# Side-chain choices for a nanobody against an APCDD1 domain-containing protein

The target is an APCDD1 domain-containing protein from Pirellulaceae.

Target sequence: MLRSVFIGGMFAAFAAWTSSACTADESVIYKIEEDWEMVINEPDPANCSPQVTFFTSPSADAEDIYFQLQMNYSADAQFSSGGFHVAAFQGGHMHDEARSGTEKVLASSGDIIRWTSVMAVVDEKLLFAVKDGYSDEWGAFGGPDYLVRIPTSSIQNLATYHPRKSLETVDVGFGANRIDSLTLRRVRVFYVDGRTVNVSIDSQP

Starting nanobody, numbered sequentially: QVQLVESGGGLVQAEGSLRLSCLVSGDLFSTANLGWYRQAPGKQREFVARITFFGSTDYADSVRGRFTISKDNSKKTLYLQMGSLQPEDTAVYYCRLAAYRTYWGQGTQVTVSS

Predicted complex (target, then binder):
């Protein structure tokens, strides 16, 4: 349990009274929300193009733990274009996955797609989920079918997350000719003490 | 640490074939998206082909039907089989690994003579 509270300009917080003691827990980030927008241009549904992969990790420097959201995946010859695949990777292995199917995903020029990607630590699990998804062409998406988890005893604070990395790592393949724009519109960090803070795309929380 | 090393480039006659290889060190090979890009003199680097972690493939329109991307997880090697080569395919070809970080190889030259 964290015991320290920074109240105004106290620089000796670790040495003060500490009326209980005090501030380490207010620096703990338990949840991150990424609000995305993507606009489609001249898609080729017959070739499942675009296919777009998003990556989110609790650490800007970690190579071995991350989440992957793939839109318009088509790894099965019997699966029509469309659908979503969410996966959790740890130590070079896929630890969890989820799939949700929707025809005509990313299939209409001019379609504006918005969603929120969520990464959080809950009950000693690191999780990723999609919520508040919407497209004018195929409607609402997100929820339980987009949730993946990794058991974690070692990640309790998302303070090393860096939002620019989520944007920079998007893998569009030939999608650069099929996507008019892709924007990480807002990132919010949620502290265990109840604060919610918007953060700059170019800064760490 | 991840390193990508391309091989198999060279000089080939028009309508010929080449197979490029990219050997990947490290443990991200089987869990990443893997791809080939190319850059001709005076041009921007452009997408050629990708195989996702899940096995789904994606090709640039200019190479579809002529090039085939594949991978061998046991050898940690990505391949690009290039057929019906034309002078316009002349470029430096780069291997790319995309996970939470992006890694590039140093490139291998392909020259197609008329």
């Amino acid at each position: 349990m964290l015991r320290s509270v920074f109240i105004g300009g106290m620089f000796a917080a670790f040495a003060a009274w500490t009326s209980s003691a005090c501030t380490a827990d207010e620096s703990v980030i338990y949840k991150i929300e990424e609000d995305w927008e993507m606009v489609i241009n001249e898609p080729d549904p017959a070739n499942c193009s675009p296919q777009v992969t998003f990556f989110t990790s609790p650490s800007a420097d970690a190579e071995d733990i991350y989440f992957q959201l793939q839109m318009n995946y088509s790894a099965d010859a019997q699966f029509s274009s469309g659908g979503f695949h969410v996966a959790a990777f740890q130590g070079g292995h896929m630890h969890d996955e989820a799939r949700s199917g929707t025809e005509k995903v990313l299939a209409s020029s001019g379609d504006i797609i918005r969603w929120t990607s969520v990464m959080a630590v809950v009950d000693e699990k690191l999780l990723f989920a999609v919520k508040d998804g919407y497209s004018d062409e195929w409607g609402a998406f997100g929820g339980p079918d987009y949730l993946v988890r990794i058991p974690t005893s070692s990640i309790q604070n998302l303070a090393t997350y860096h939002p620019r990395k989520s944007l920079e790592t998007v893998d569009v393949g030939f999608g650069a000719n099929r996507i008019d724009s892709l924007t990480l519109r807002r990132v919010r960090v949620f502290y265990v003490d109840g604060r919610t803070v918007n953060v700059s795309i170019d800064s760490q929380p | 640490q991840v390193q990508l090393v391309e091989s198999g480039g060279g000089l080939v006659q028009a309508e010929g074939s080449l197979r490029l290889s990219c050997l990947v060190s490290g443990d991200l090979f089987s869990t990443a998206n893997l791809g080939w890009y190319r850059q001709a003199p005076g041009k921007q680097r452009e997408f050629v082909a990708r195989i996702t972690f899940f096995g789904s493939t994606d090709y640039a329109d200019s190479v579809r039907g002529r090039f085939t991307i594949s991978k061998d997880n046991s050898k940690k090697t990505l391949y690009l089989q290039m057929g019906s080569l034309q002078p316009e395919d002349t470029a430096v070809y780069y291997c790319r690994l995309a996970a939470y970080r992006t890694y590039w190889g140093q490139g291998t030259q392909v020259t197609v003579s008329s």

All structures and rankings here come from computational predictions, not measurements.

## The CDR1 and CDR2 loops

The nanobody mutant Phe53→Trp ranks far lower than the starting design, our initial baseline. Phe53 rests against the target's Phe89 and Met94, and with tryptophan the nanobody cannot be placed reliably. The larger ring probably does not fit this hydrophobic patch.

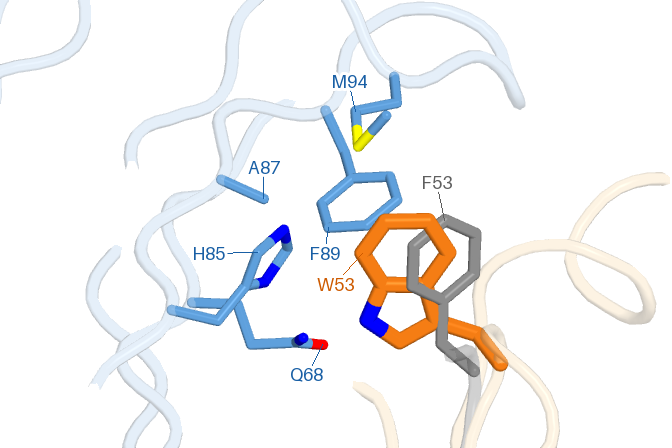
Phe53→Trp overlaid on the earlier pose, with the old side chain gray, the new one orange, and target residues including Phe89 and Met94 blue. Only one of the repeated predictions is pictured each time, with dashes for its possible hydrogen bonds; the discussion ignores those that don't recur across predictions.

Thr31→Leu also ranks far lower. Thr31 hydrogen-bonds to target Tyr66 and lies against target Phe89, Gly92 and His93. Leucine leaves no credible complex, plausibly because it is too bulky for so close an approach.

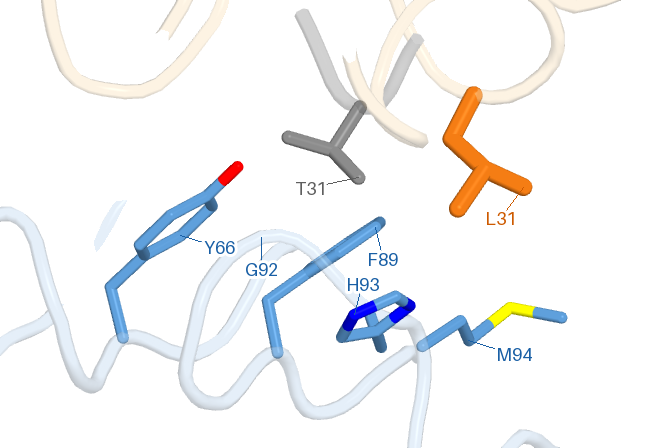
Thr31→Leu beside target Tyr66, Phe89, Gly92 and His93.

Ser30→Asp + Ala32→Pro lands far lower, again without a dependable pose. The original residues only graze target Gly92 and Tyr66, respectively, so lost contacts explain little. Proline may distort CDR1, or the added charge may be unwelcome.

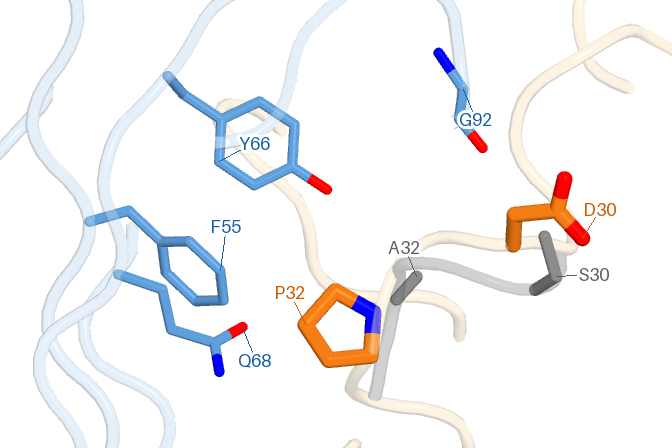
Ser30→Asp + Ala32→Pro overlaid on the earlier pose, near target Tyr66 and Gly92.

Asp27→Asn + Thr31→Ala ranks higher and becomes the baseline. Where Asp27 just brushes target Gly92, Asn27 settles against target Gly91. Ala31 gives up the threonine hydroxyl but keeps the backbone hydrogen bond to target Tyr66 and adds another to target Gln68, while binder Leu28 reaches target Asp64. Less bulk and less negative charge may let CDR1 sit closer, though neither edit can be credited alone.

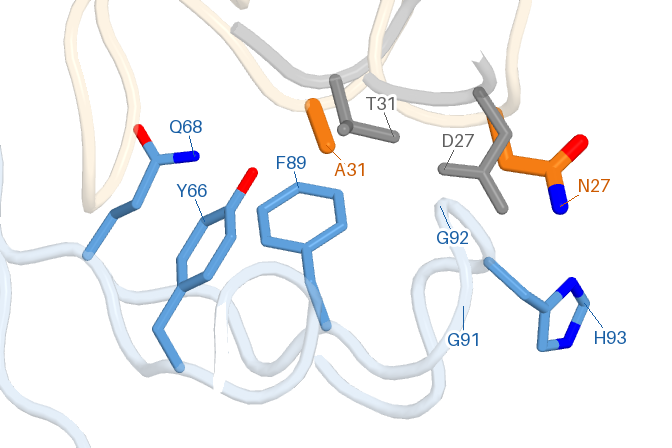
Asp27→Asn + Thr31→Ala with target Tyr66, Gln68, Phe89 and Gly91.

With Ala31→Val + Ser56→Asn, the ranking is far lower. Valine keeps the backbone bonds and touches target His93, while position 56 trades a hydrogen bond to target Asp76 for contact with target Gln51. Binder Leu28 loses target Asp64, and binder Tyr100 loses its backbone bond to target Lys165. Crowding at 31 is possible, but similarly sized threonine is tolerated, so Asn56 may share responsibility.

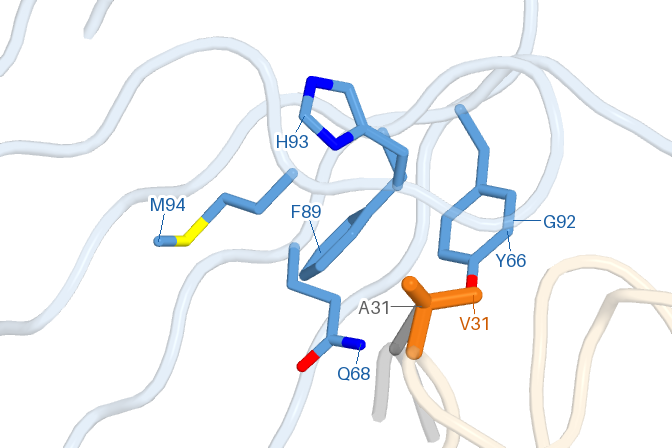
Ala31→Val among target Tyr66, Gln68, Phe89 and His93.

## The central contacts and their flanks

Ser30→Pro + Arg96→Glu ranks far lower. Proline makes fuller contact with target Phe89 and reaches target Gly92, but binder Arg96's salt bridge to target Asp171 disappears. The pose shifts, breaking hydrogen bonds from CDR1 to target Tyr66 and Thr53. Repulsion between glutamate and that aspartate is a reasonable suspect, although proline may contribute.

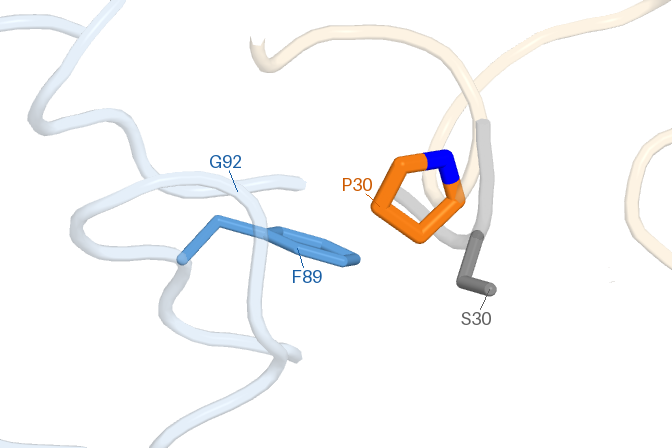
Ser30→Pro next to target Phe89 and Gly92.

Thr57→Phe + Tyr59→Ile ranks about level with the baseline and is not kept. Before and after, these positions hydrogen-bond through their backbones to target Gln51 and Asn47, respectively, which likely explains why very different side chains are tolerated.

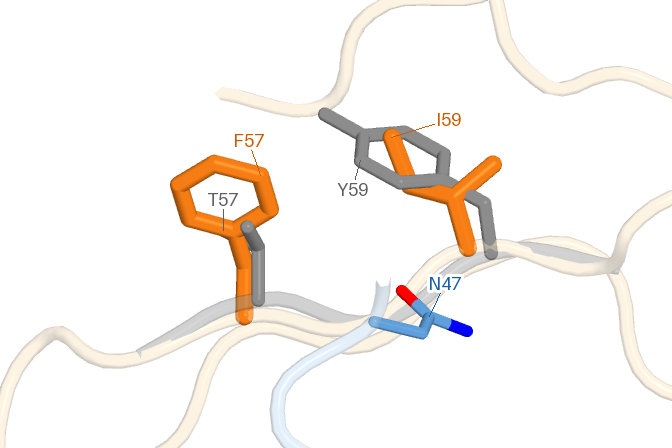
Thr57→Phe + Tyr59→Ile with target Asn47.

Asn27→Thr + Arg50→Gln comes out far lower, with no trustworthy placement. Asn27 touches target Gly91, whereas Arg50 forms a salt bridge with target Asp171 and hydrogen-bonds to the target backbone there and at Gln51. Shorter, neutral glutamine probably cannot sustain that network, but its effect is not isolated.

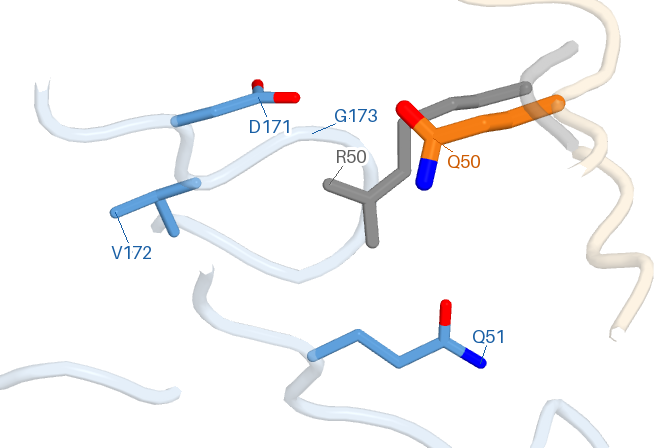
Arg50→Gln facing target Gln51, Asp171, Val172 and Gly173.

## The CDR3 loop

Tyr103→Phe ranks lower. Removing the hydroxyl eliminates the hydrogen bond to target Glu63, and the remaining ring finds no lasting partner. Binder Leu28 and Tyr100 also lose contacts, suggesting that this bond helps steady the wider interface.

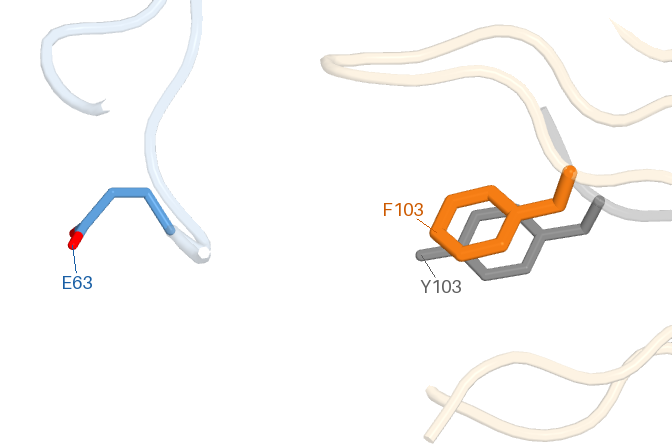
Tyr103→Phe beside target Glu63.

Tyr100→Gln ranks higher and is carried forward. Glutamine gives up the ring's contacts with target Phe55, Thr56 and Ala60, but stays against target Ser57, Tyr66 and Lys165 and hydrogen-bonds to the target backbone at Ser59 and Ala62. Binder Asn27 also gains a hydrogen bond to target Asp64. A flexible amide seems to suit this loop's available backbone groups better than an aromatic ring does.

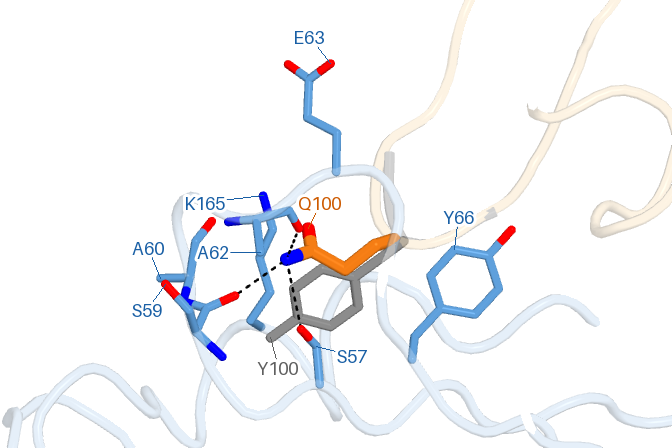
Tyr100→Gln among target Ser57, Ser59, Ala62, Tyr66 and Lys165.

## The CDR2 tip and the target's strands

Phe54→Asp + Tyr59→Thr ranks higher, and both edits join the baseline. Phe54 simply leans on target Gln70 and His85, while aspartate hydrogen-bonds to both and forms a salt bridge with target Arg99. Thr59 retains the backbone bond to target Asn47, though binder Gln100 loses its bond to target Ser59. The contacts point to better polar matching at 54, but the pairing leaves the credit uncertain.

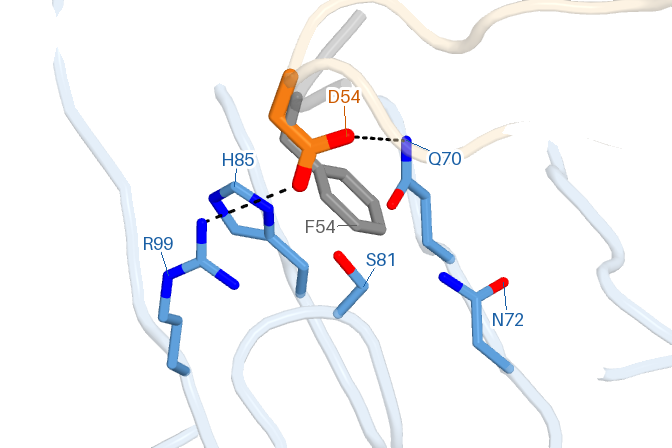
Phe54→Asp with target Gln70, His85 and Arg99.

Asn33→Thr + Phe53→Leu falls far lower and yields no convincing complex. In the baseline, Asn33 hydrogen-bonds to target Thr53 and Asp171, and Phe53 nestles among target Gln68, Gln70, His85, Ala87, Phe89 and Met94. Threonine may not reach its partners, leucine may underfill the patch, or both.

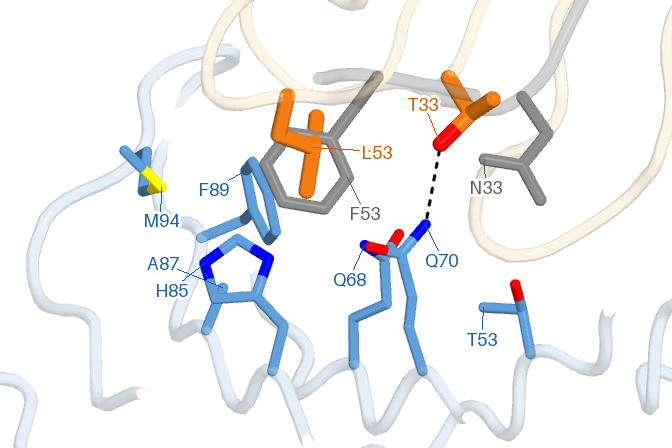
Asn33→Thr + Phe53→Leu near target Thr53, His85, Phe89 and Met94.

## The charged sites facing CDR2 and CDR3

Arg50→Tyr + Tyr103→Arg ranks far lower, leaving the nanobody's position uncertain. Tyrosine cannot reproduce Arg50's salt bridge to target Asp171, and the hydroxyl that bonds to target Glu63 is removed at the same time. Either loss could matter.

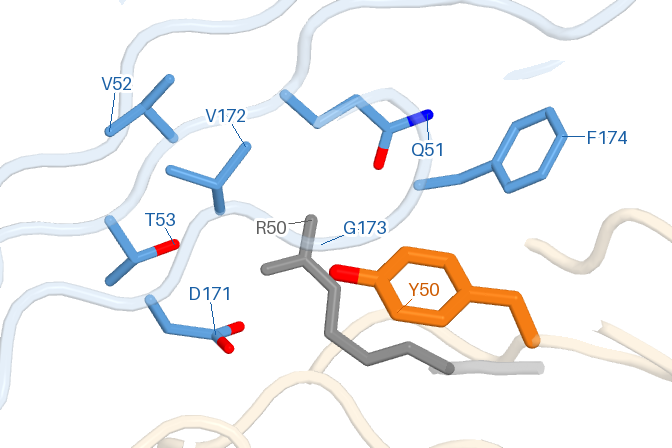
Arg50→Tyr facing target Gln51, Asp171 and Gly173.

On its own, Tyr103→Arg also ranks far lower, with no reliable pose. Arginine looks like a natural partner for target Glu63, yet the site apparently depends on tyrosine's shape and hydroxyl placement. Because this edit is so damaging alone, the preceding mutant says little about tyrosine at 50.

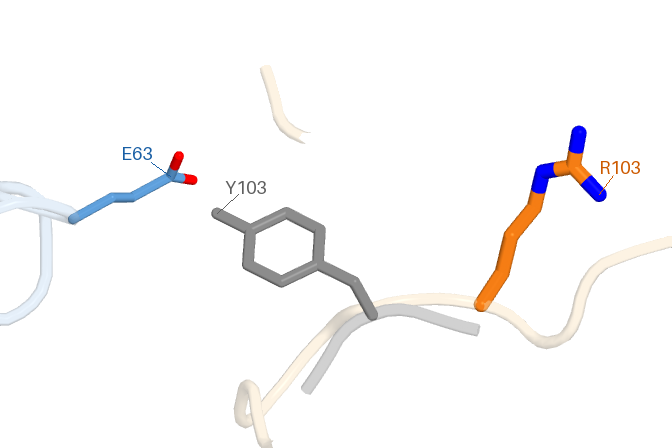
Tyr103→Arg overlaid on the earlier pose, beside target Glu63.

Arg50→His + Ala99→Val gives a far lower ranking and no well-defined complex. Histidine is shorter than arginine and mostly neutral, so it is probably a poor partner for target Asp171. Valine may also crowd target Tyr66, which binder Ala99 already touches.

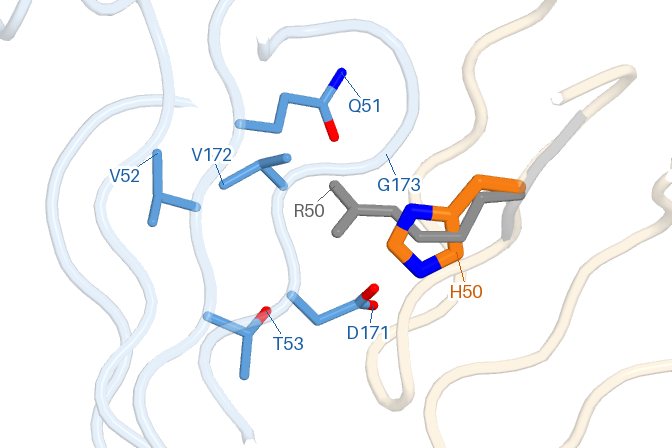
Arg50→His overlaid on the earlier pose, near target Gln51 and Asp171.

Asp54→Tyr ranks lower. Tyrosine keeps a hydrogen bond to target His85 and reaches target Gln78 and Phe79, but forfeits the hydrogen bond to target Gln70 and the salt bridge to target Arg99. Binder Gln100 also loses its backbone bond to target Lys165. This single edit suggests that charge pairing is worth more here than extra contact surface.

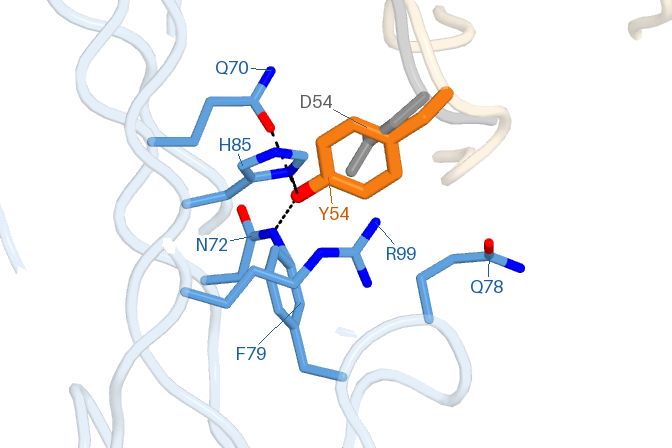
Asp54→Tyr among target Gln70, Gln78, Phe79, His85 and Arg99.

Thr57→Gln + Arg101→Tyr ranks far lower and cannot be placed with confidence. Thr57 bonds to target Gln51 through its backbone, and that position tolerates phenylalanine in an earlier mutant. Losing binder Arg101's salt bridge to target Glu63 is therefore the likelier cause, though it is not tested separately.

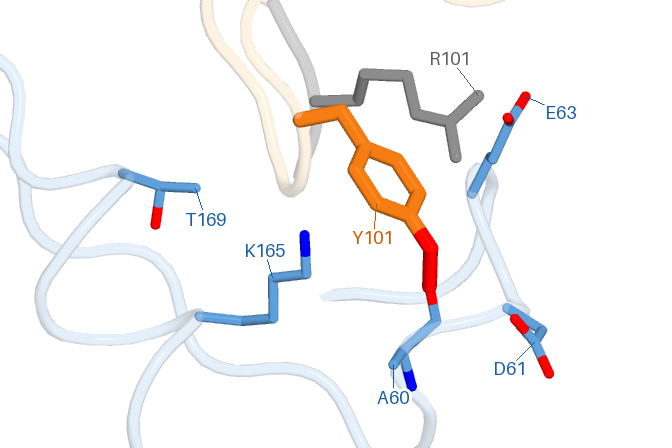
Arg101→Tyr near target Asp61, Glu63 and Lys165.

## What the target wants from a binder

The best design carries Asp27→Asn + Thr31→Ala + Phe54→Asp + Tyr59→Thr + Tyr100→Gln. It ranks far higher than the start, and its interface is confidently predicted.

Final nanobody: QVQLVESGGGLVQAEGSLRLSCLVSGNLFSAANLGWYRQAPGKQREFVARITFDGSTDTADSVRGRFTISKDNSKKTLYLQMGSLQPEDTAVYYCRLAAQRTYWGQGTQVTVSS

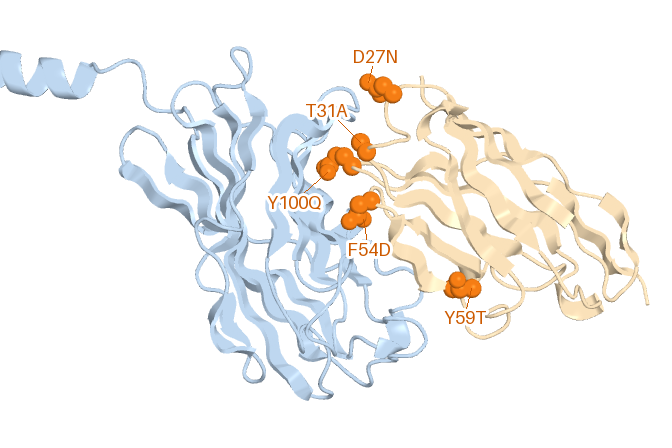
The whole final complex, with the target pale blue, the binder pale orange and the side chains that differ from the start as orange spheres.

The predictions favor a binder that satisfies the target's acidic sites. Binder Arg50, Arg96 and Asn33 converge on target Asp171, while binder Arg101 and Tyr103 hold target Glu63. The evidence is cleanest for Tyr103, where neither phenylalanine nor arginine substitutes; the others are changed only in paired edits.

Along the target's strands, the favored binder has phenylalanine at 53 against target Phe89 and Met94, and aspartate at 54 facing target Gln70, His85 and Arg99. In CDR1 it combines a small alanine at 31 with neutral asparagine at 27, and in CDR3 it has polar glutamine at 100. Binder positions 57 and 59 act through their backbones and appear more permissive. Framework residues Phe47 and Ala60 cover target Phe174, but their importance is untested.

The predictions argue against extra bulk at binder positions 31 and 53, against returning to an aromatic at 54 and, less certainly, against prolines in CDR1 or removing the interface arginines. At this target's polar sites, they tend to favor a matched hydrogen bond or charge over a larger side chain.